The starting design is a 73-residue minibinder that lays helices and a short strand against an AB hydrolase-1 domain-containing protein from Triticum. All structures and binding outcomes here are computed predictions, not measurements.

Target sequence: MDELGLRGAVFLGHSMAGMIGCIASLARPDLFSHLVLVGASPRYINDDGYEGGFGRGEVDAMLGAIETDFTEWAPLFAETVVGVDHPAAVAKFAKQLAMMRPATALRVMRTVLTCDVRDVLPDVKAPCTIVHCTQDAVAPLAVARYMQHRLAGAFVA

Starting design: SSEFIKEFKKKVENATPDELVDLLEEALKADKKDRIEAFLELVEKVAEAMKSDDPKFNDFEYTKIFNIYLINS

Modelled complex:
């Protein structure tokens, strides 16, 4: 029985989801013919010599805003992720985000923003295409360059 | 360990979207070997939801929580 149905699939992951695909591919490289990593990041918090994009205080402030008023936070975050130049896409993403329960959103964002999975990158063998905007407000371009240097088969688009 | 993955797979099998968030957090905290297998189970669950016609499998919640898209060529 083929419960997965993904033999030789192209995996596309936005943001943290790109890392989920990278990690999963280590278990079954036969299932993933290609990884497309869109605005992806293995770590969002700055570290010594690493520009992740967030100071720890910025993360704490965002988590606090979610906890205080998720309804007010969600449209602002959608603008950050999508970019204010794309109002229809911002509105769509904001509506989808608002459908999440606030407690769920808080836990997802805490988990994503505090993760560090940089150590998985050298082990990834699947071909990767990195798609990253030079003006990404969440993950700076330095993150894309970092991933390119550590992913053996990576191609930056 | 293999016991961790056996239990993780059972939890994923019937997980609600909220429980999948718990399992993501659990997977991130696991050691490297267990984390790799756990993330595969999560991807497989998302793939199952995307292919299901069952109304309880709202592909928006599964695909959008993790922002994962799979293209089977």
């Amino acid at each position: 029985m083929d419960e997965l149905g993904l033999r030789g699939a192209v995996f596309l992951g936005h943001s943290m989801a790109g890392m989920i695909g990278c990690i999963a591919s280590l278990a079954r490289p036969d299932l993933f013919s290609h990884l497309v990593l869109v605005g992806a990041s293995p770590r969002y918090i700055n570290d010594d010599g690493y520009e992740g994009g967030f100071g720890r205080g910025e993360v704490d402030a965002m988590l606090g805003a979610i906890e205080t008023d998720f309804t007010e936070w969600a449209p602002l975050f959608a603008e950050t992720v999508v970019g204010v130049d794309h109002p229809a896409a911002v509105a769509k993403f904001a509506k989808q985000l608002a459908m999440m329960r606030p407690a769920t959103a808080l836990r997802v964002m805490r988990t994503v923003l505090t993760c560090d999975v940089r150590d998985v990158l050298p082990d990834v063998k699947a071909p990767c295409t990195i798609v990253h905007c030079t003006q990404d407000a969440v993950a700076p371009l330095a993150v894309a360059r970092y991933m390119q240097h550590r992913l053996a088969g990576a191609f930056v688009a | 360990s293999s016991e961790f993955i056996k239990e993780f797979k059972k939890k994923v099998e019937n997980a609600t979207p909220d429980e999948l968030v718990d399992l993501l957090e659990e997977a991130l905290k696991a050691d490297k070997k267990d984390r790799i297998e756990a993330f595969l189970e999560l991807v497989e669950k998302v793939a199952e939801a995307m292919k299901s016609d069952d109304p309880k499998f709202n592909d928006f919640e599964y695909t959008k929580i993790f922002n994962i898209y799979l293209i089977n060529s």

The binder's second and third helices cover a hydrophobic surface that includes target Ile20, Ile23 and Ala27. Around it, binder Asp18, Asp22, Lys32 and Arg35 form salt bridges. The fourth helix meets target Gln96 and Met99, while the binder's strand and the loop before it make backbone hydrogen bonds to target Val10, Leu12 and His14.

## Positions 24, 40 and 47

The first candidate changes Leu24 to Glu, Leu40 to Ile and Ala47 to Trp, and the predicted effect on binding is negative. Originally, binder Leu24 touches target Ile20 and Thr111, Leu40 touches Ala27, Arg28 and Phe32, and Ala47 touches Leu6. The candidate cannot be placed reliably, so its contacts are unknown. Burying a charge or crowding a small site could be responsible, but no substitution is isolated. The starting design remains the incumbent, the best so far.

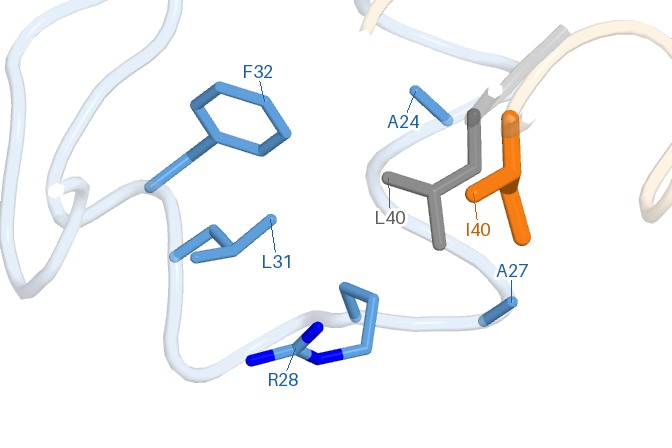
Leu40 to Ile, with the old side chain gray, the new one orange, and target Ala27, Arg28 and Phe32 among the residues in blue. These views use one predicted model apiece and draw its polar contacts as dashes; the text follows the consensus of the predictions, so the two can differ.

## Positions 22, 24 and 35

With Asp22 to Arg, Leu24 to Ile and Arg35 to Phe, affinity is expected to decrease. No trustworthy model of the complex emerges. Binder Asp22 and Arg35 normally pair with target Arg107 and Asp119, and neither replacement can supply the complementary charge. That may explain the loss, although branching at position 24 could also contribute. The incumbent stays.

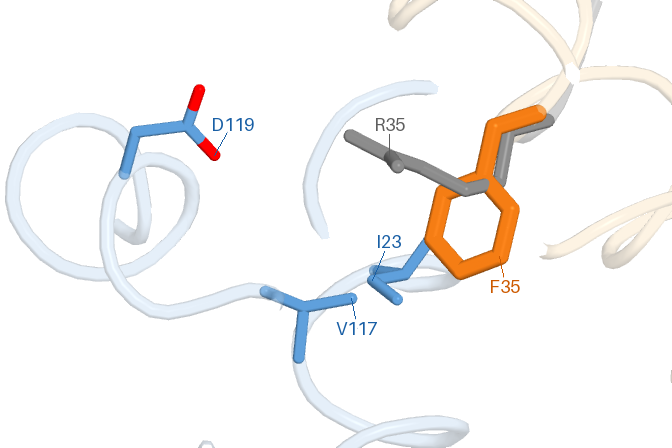
Arg35 to Phe, with target Ile23, Val117 and Asp119.

## Position 22

Predicted binding with Asp22 to Glu holds. The longer side chain on the second helix keeps the salt bridge to target Arg107 and also rests against it. Either acid apparently serves, and Asp22 is retained.

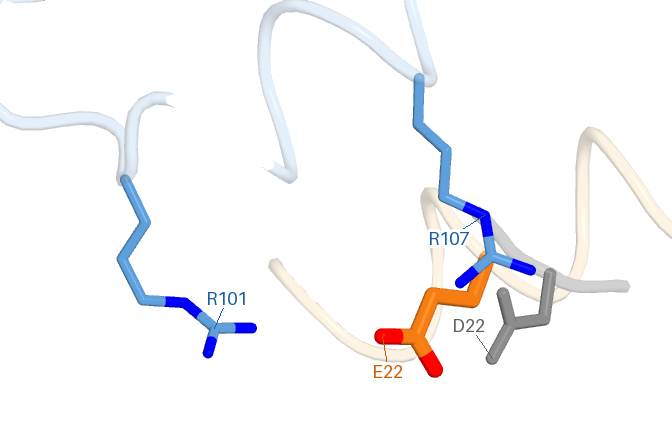
Asp22 to Glu, with target Arg101 and Arg107.

## Position 60

Carrying Phe60 to Leu, the binder is predicted to engage the target much as before. The ring on the fourth helix lies against target Met99, whereas leucine finds no lasting partner. This suggests that the ring's contact contributes little. The substitution is set aside.

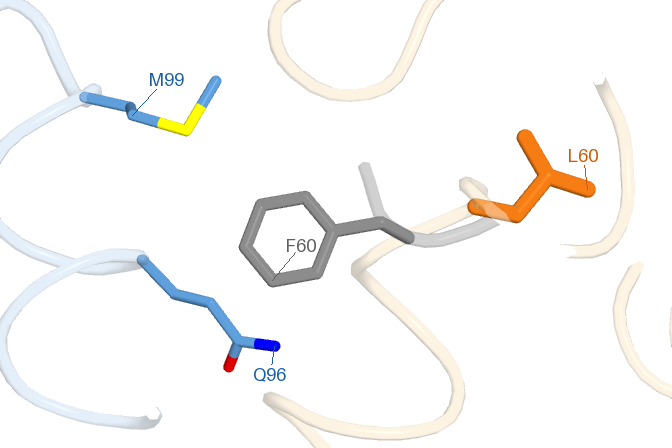
Phe60 to Leu, with target Gln96 and Met99.

## Position 44

Computed affinity following Glu44 to Leu turns out higher. Glutamate on the third helix lies against target Leu4; leucine instead meets Met1, and binder Val43 gains contact with target Ala24. A hydrocarbon side chain probably suits these nonpolar neighbours better than a carboxylate, which is costly to shield from water. This candidate becomes the incumbent.

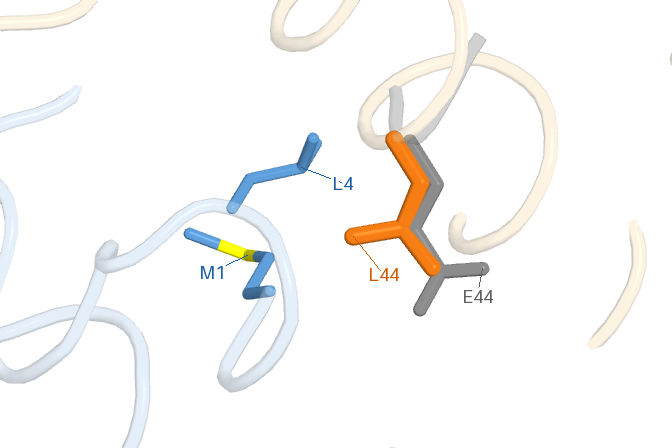
Glu44 to Leu, with target Met1 and Leu4.

## Position 39

The modelled effect of Phe39 to Met on binding is positive. Both side chains reach from the third helix to target Ile20, Ile23 and Ala24, but binder Arg35 now also touches Ile23. Flexible methionine may follow this surface more closely than a rigid ring can. Met39 is carried forward.

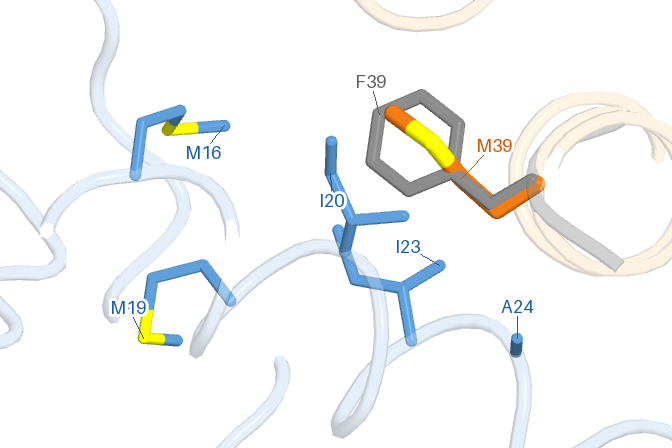
Phe39 to Met, with target Met16, Met19, Ile20, Ile23 and Ala24.

## Position 40

With Leu40 to Phe, affinity is expected to stay about level. The ring keeps leucine's contacts with target Ala27, Arg28 and Phe32 and adds Met1, Ala24 and Leu31, while binder Glu48 parts from target Leu4. Touching more of the target brings no clear benefit here, and Leu40 stays.

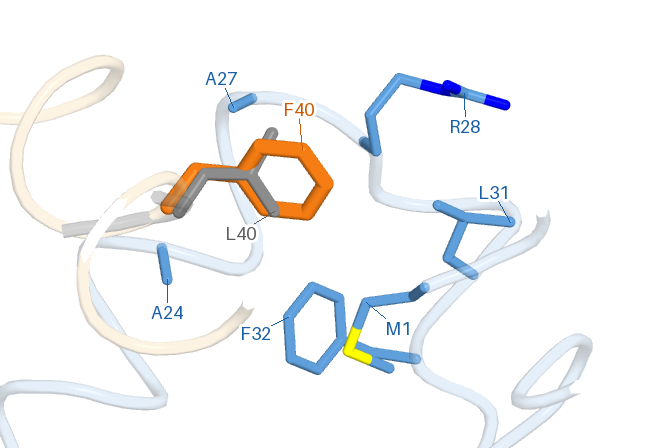
Leu40 to Phe, with target Met1, Ala24, Ala27, Arg28, Leu31 and Phe32.

## Position 51

Modelled binding with Lys51 to Ala holds steady. Lysine on the third helix lies along target Leu4 and hydrogen-bonds to its backbone. Alanine only grazes that residue, and binder Glu48 loses contact with it. These interactions seem dispensable, but removing them gains nothing, so the incumbent stands.

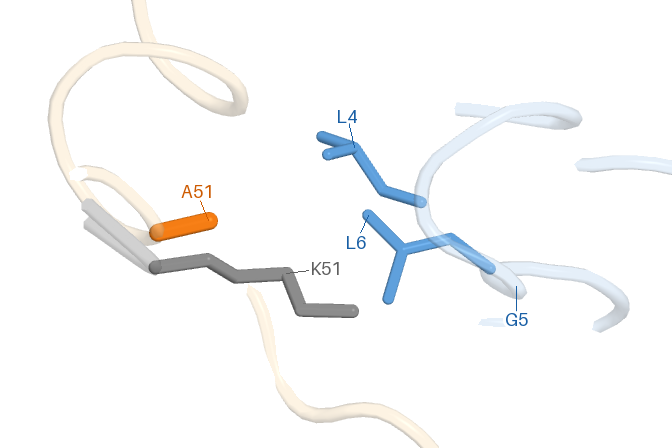
Lys51 to Ala, with target Leu4, Gly5 and Leu6.

## Position 67

Given Asn67 to His, the binder is predicted to bind about as readily as before. In the loop preceding the strand, histidine reproduces asparagine's backbone pairing, further hydrogen bonding and packing with target His14. The two polar residues appear interchangeable, and Asn67 remains.

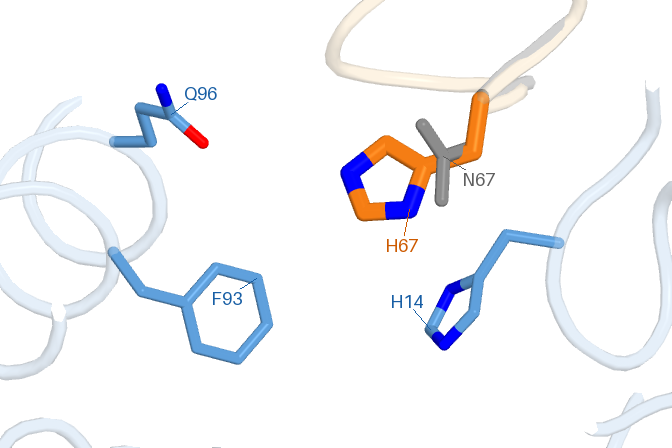
Asn67 to His, with target His14, Phe93 and Gln96.

## Position 32

Predicted affinity following Lys32 to Glu is essentially unchanged. A salt bridge from the third helix to target Asp123 gives way to neighbouring negative charges, so the contacts alone would suggest a penalty. Water may screen this pair. The incumbent keeps Lys32.

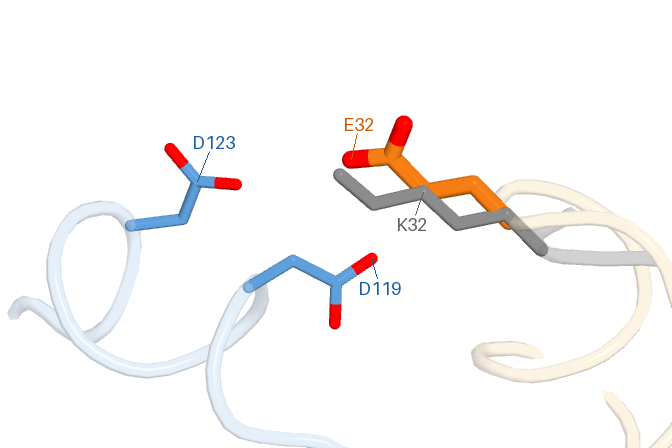
Lys32 to Glu, with target Asp119 and Asp123.

## Position 64

Lys64 to Met has a positive effect on computed binding. Lysine on the fourth helix touches target Gln96, whereas methionine settles against Leu97 and Met100. Binder Phe60 gains target Phe93 and Leu97, and Val43 gains Ile20, although binder Val21 and Glu48 lose Val108 and Leu4 respectively. Better hydrophobic packing around the fourth helix plausibly outweighs those losses. Met64 joins the incumbent.

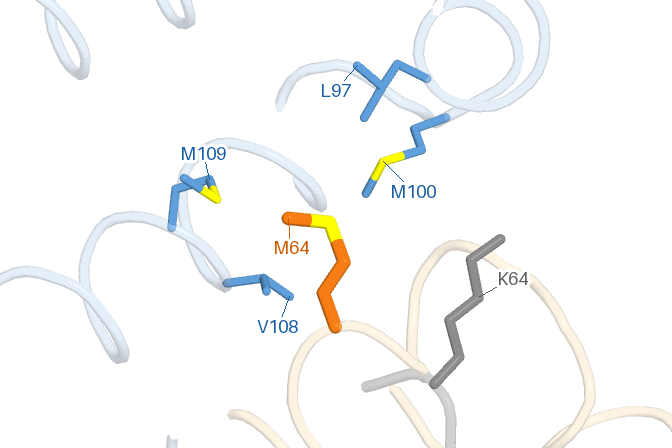
Lys64 to Met, with the old binder laid onto the new pose beside target Leu97, Met100, Val108 and Met109.

## Position 31

After Asp31 to Asn, affinity is expected to stay put. Neither residue makes a persistent contact with the target from this loop, which probably explains why removing the charge matters so little. Asp31 is kept.

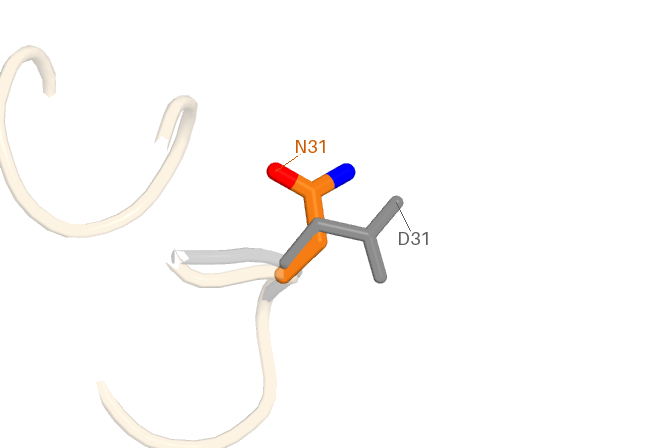
Asp31 to Asn, with no target residue near enough to draw.

## Position 60 revisited

Predicted binding with Phe60 to Pro improves. By now the ring touches target Phe93, Gln96, Leu97 and Met100, while proline touches only Met99. Elsewhere, target Arg107 exchanges binder Asp18 and Val21 for a salt bridge with Glu25, and binder Ala47 gains target Leu6. The local contacts do not explain the gain. Since leucine was neutral in an earlier background, a smaller size alone seems insufficient; proline may help by stiffening the start of the fourth helix. Pro60 is adopted.

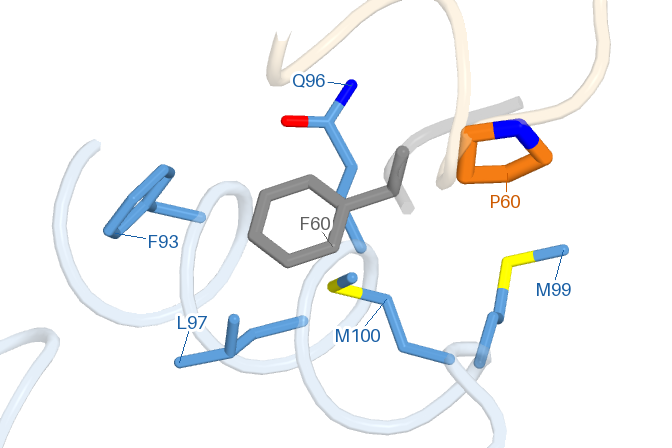
Phe60 to Pro, with target Phe93, Gln96, Leu97, Met99 and Met100.

## Position 49

Bearing Ala49 to Val, the binder is modelled to bind much as before. Neither side chain on the third helix holds a contact with the target. Distant changes may offset one another: binder Asp59, Pro60 and Ile65 gain target Arg101, Met100 and Val112 respectively, while binder Glu25 loses Arg107 and Thr111. Ala49 stays.

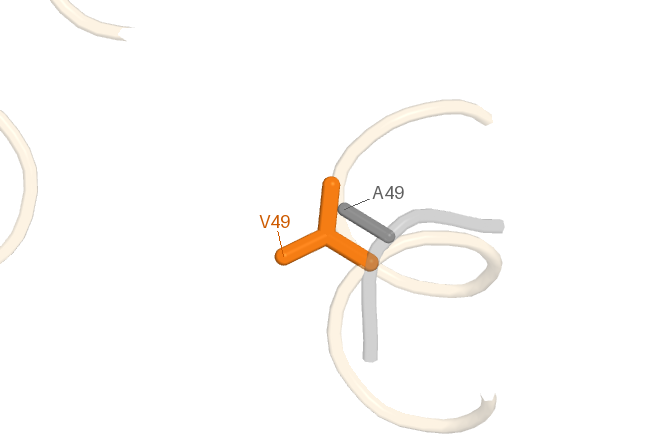
Ala49 to Val, with no target residue near enough to draw.

## Positions 21, 65 and 70

Following Val21 to Ile, Ile65 to Ala and Leu70 to Ile, computed affinity turns out higher. Binder Ile21 rests on target Val108, which valine only brushed, and Ala65 preserves its predecessor's contact with the same residue. On the strand, Ile70 keeps target Phe11 but gives up Leu6.

Binder Leu24, Pro60 and Met64 also gain target Met16, Met100 and Val108 respectively, while Glu25 loses Arg107 and Thr111, and Met64 loses Phe93. Redistributing bulk around target Val108 may improve the fit, but credit belongs to the set. All three enter the incumbent.

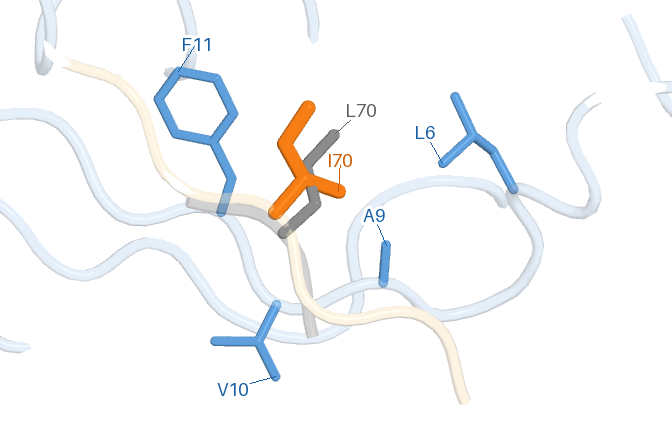
Leu70 to Ile, with target Leu6, Ala9, Val10 and Phe11.

## Positions 39, 61 and 67

The combined effect of Met39 to Phe, Glu61 to Asp and Asn67 to Leu on predicted binding is strongly negative. Yet each position keeps its target partners: Ile20, Ile23 and Ala24 for Phe39; Met100, Arg101 and Thr104 for Asp61; and His14 for Leu67. Elsewhere, binder Arg35 loses target Val117 and its salt bridge to Asp119, and Ile21 loses Val108, though binder Leu28 and Met64 gain contacts.

Restoring phenylalanine undoes an earlier improvement and probably contributes. The shorter acid and the nonpolar loop residue may add to the cost, but their shares cannot be separated. The candidate is dropped.

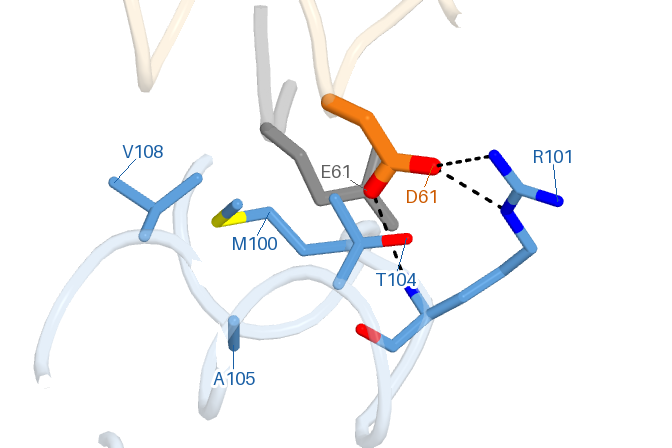
Glu61 to Asp, with target Met100, Arg101, Thr104, Ala105 and Val108.

## Position 71

With Ile71 to Tyr, affinity is expected to remain about the same. Both residues hydrogen-bond to target Val10 through the backbone, an interaction apparently indifferent to this exchange of side chains. Ile71 is retained.

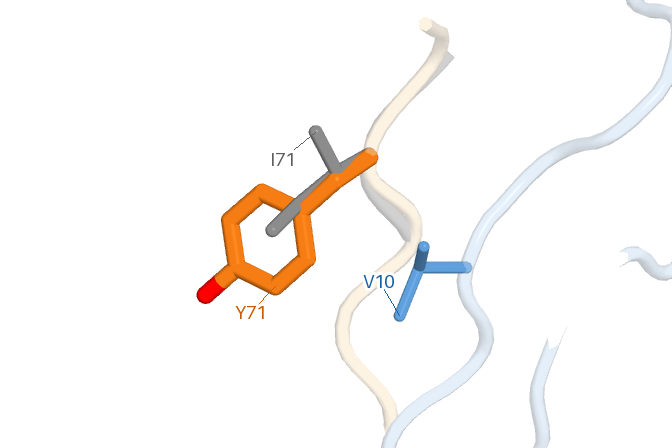
Ile71 to Tyr, with target Val10.

## The resulting design and the target's preferences

The best design overall carries Val21 to Ile, Phe39 to Met, Glu44 to Leu, Phe60 to Pro, Lys64 to Met, Ile65 to Ala and Leu70 to Ile. Its predicted binding is far better than that of the starting design, and its interface is modelled with confidence.

Final design: SSEFIKEFKKKVENATPDELIDLLEEALKADKKDRIEAMLELVLKVAEAMKSDDPKFNDPEYTMAFNIYIINS

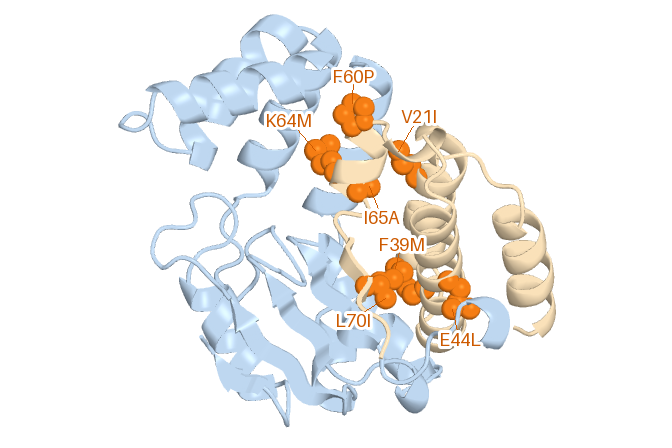
The whole final complex, with the target pale blue, the binder pale orange and side chains that differ from the start as orange spheres.

The predictions favor a broad hydrophobic interface in which fit matters more than bulk. Binder Leu24, Leu28, Ile36, Met39, Leu40 and Val43 cover the target helix running through Met16 to Ala27, with methionine preferred to phenylalanine at 39. Nonpolar side chains outperform the original charged ones at 44, facing target Met1, and at 64, facing Met100. Proline suits position 60, and Ile21, Ala65 and Ile70 are favored as a group.

Binder positions 67, 69 and 71 supply backbone pairing with the target strand, with histidine tolerated at 67 and tyrosine at 71. Acids at binder positions 18, 22, 59 and 61 complement target Arg101 and Arg107, and binder Arg35 complements Asp119, whereas the charge at 32 appears to matter little.

The warnings all come from combined substitutions and are therefore tentative. The predictions counsel against charge at binder position 24, great bulk at 47, a positive residue at 22, loss of the Arg35 salt bridge, and especially the combination of Phe39, Asp61 and Leu67.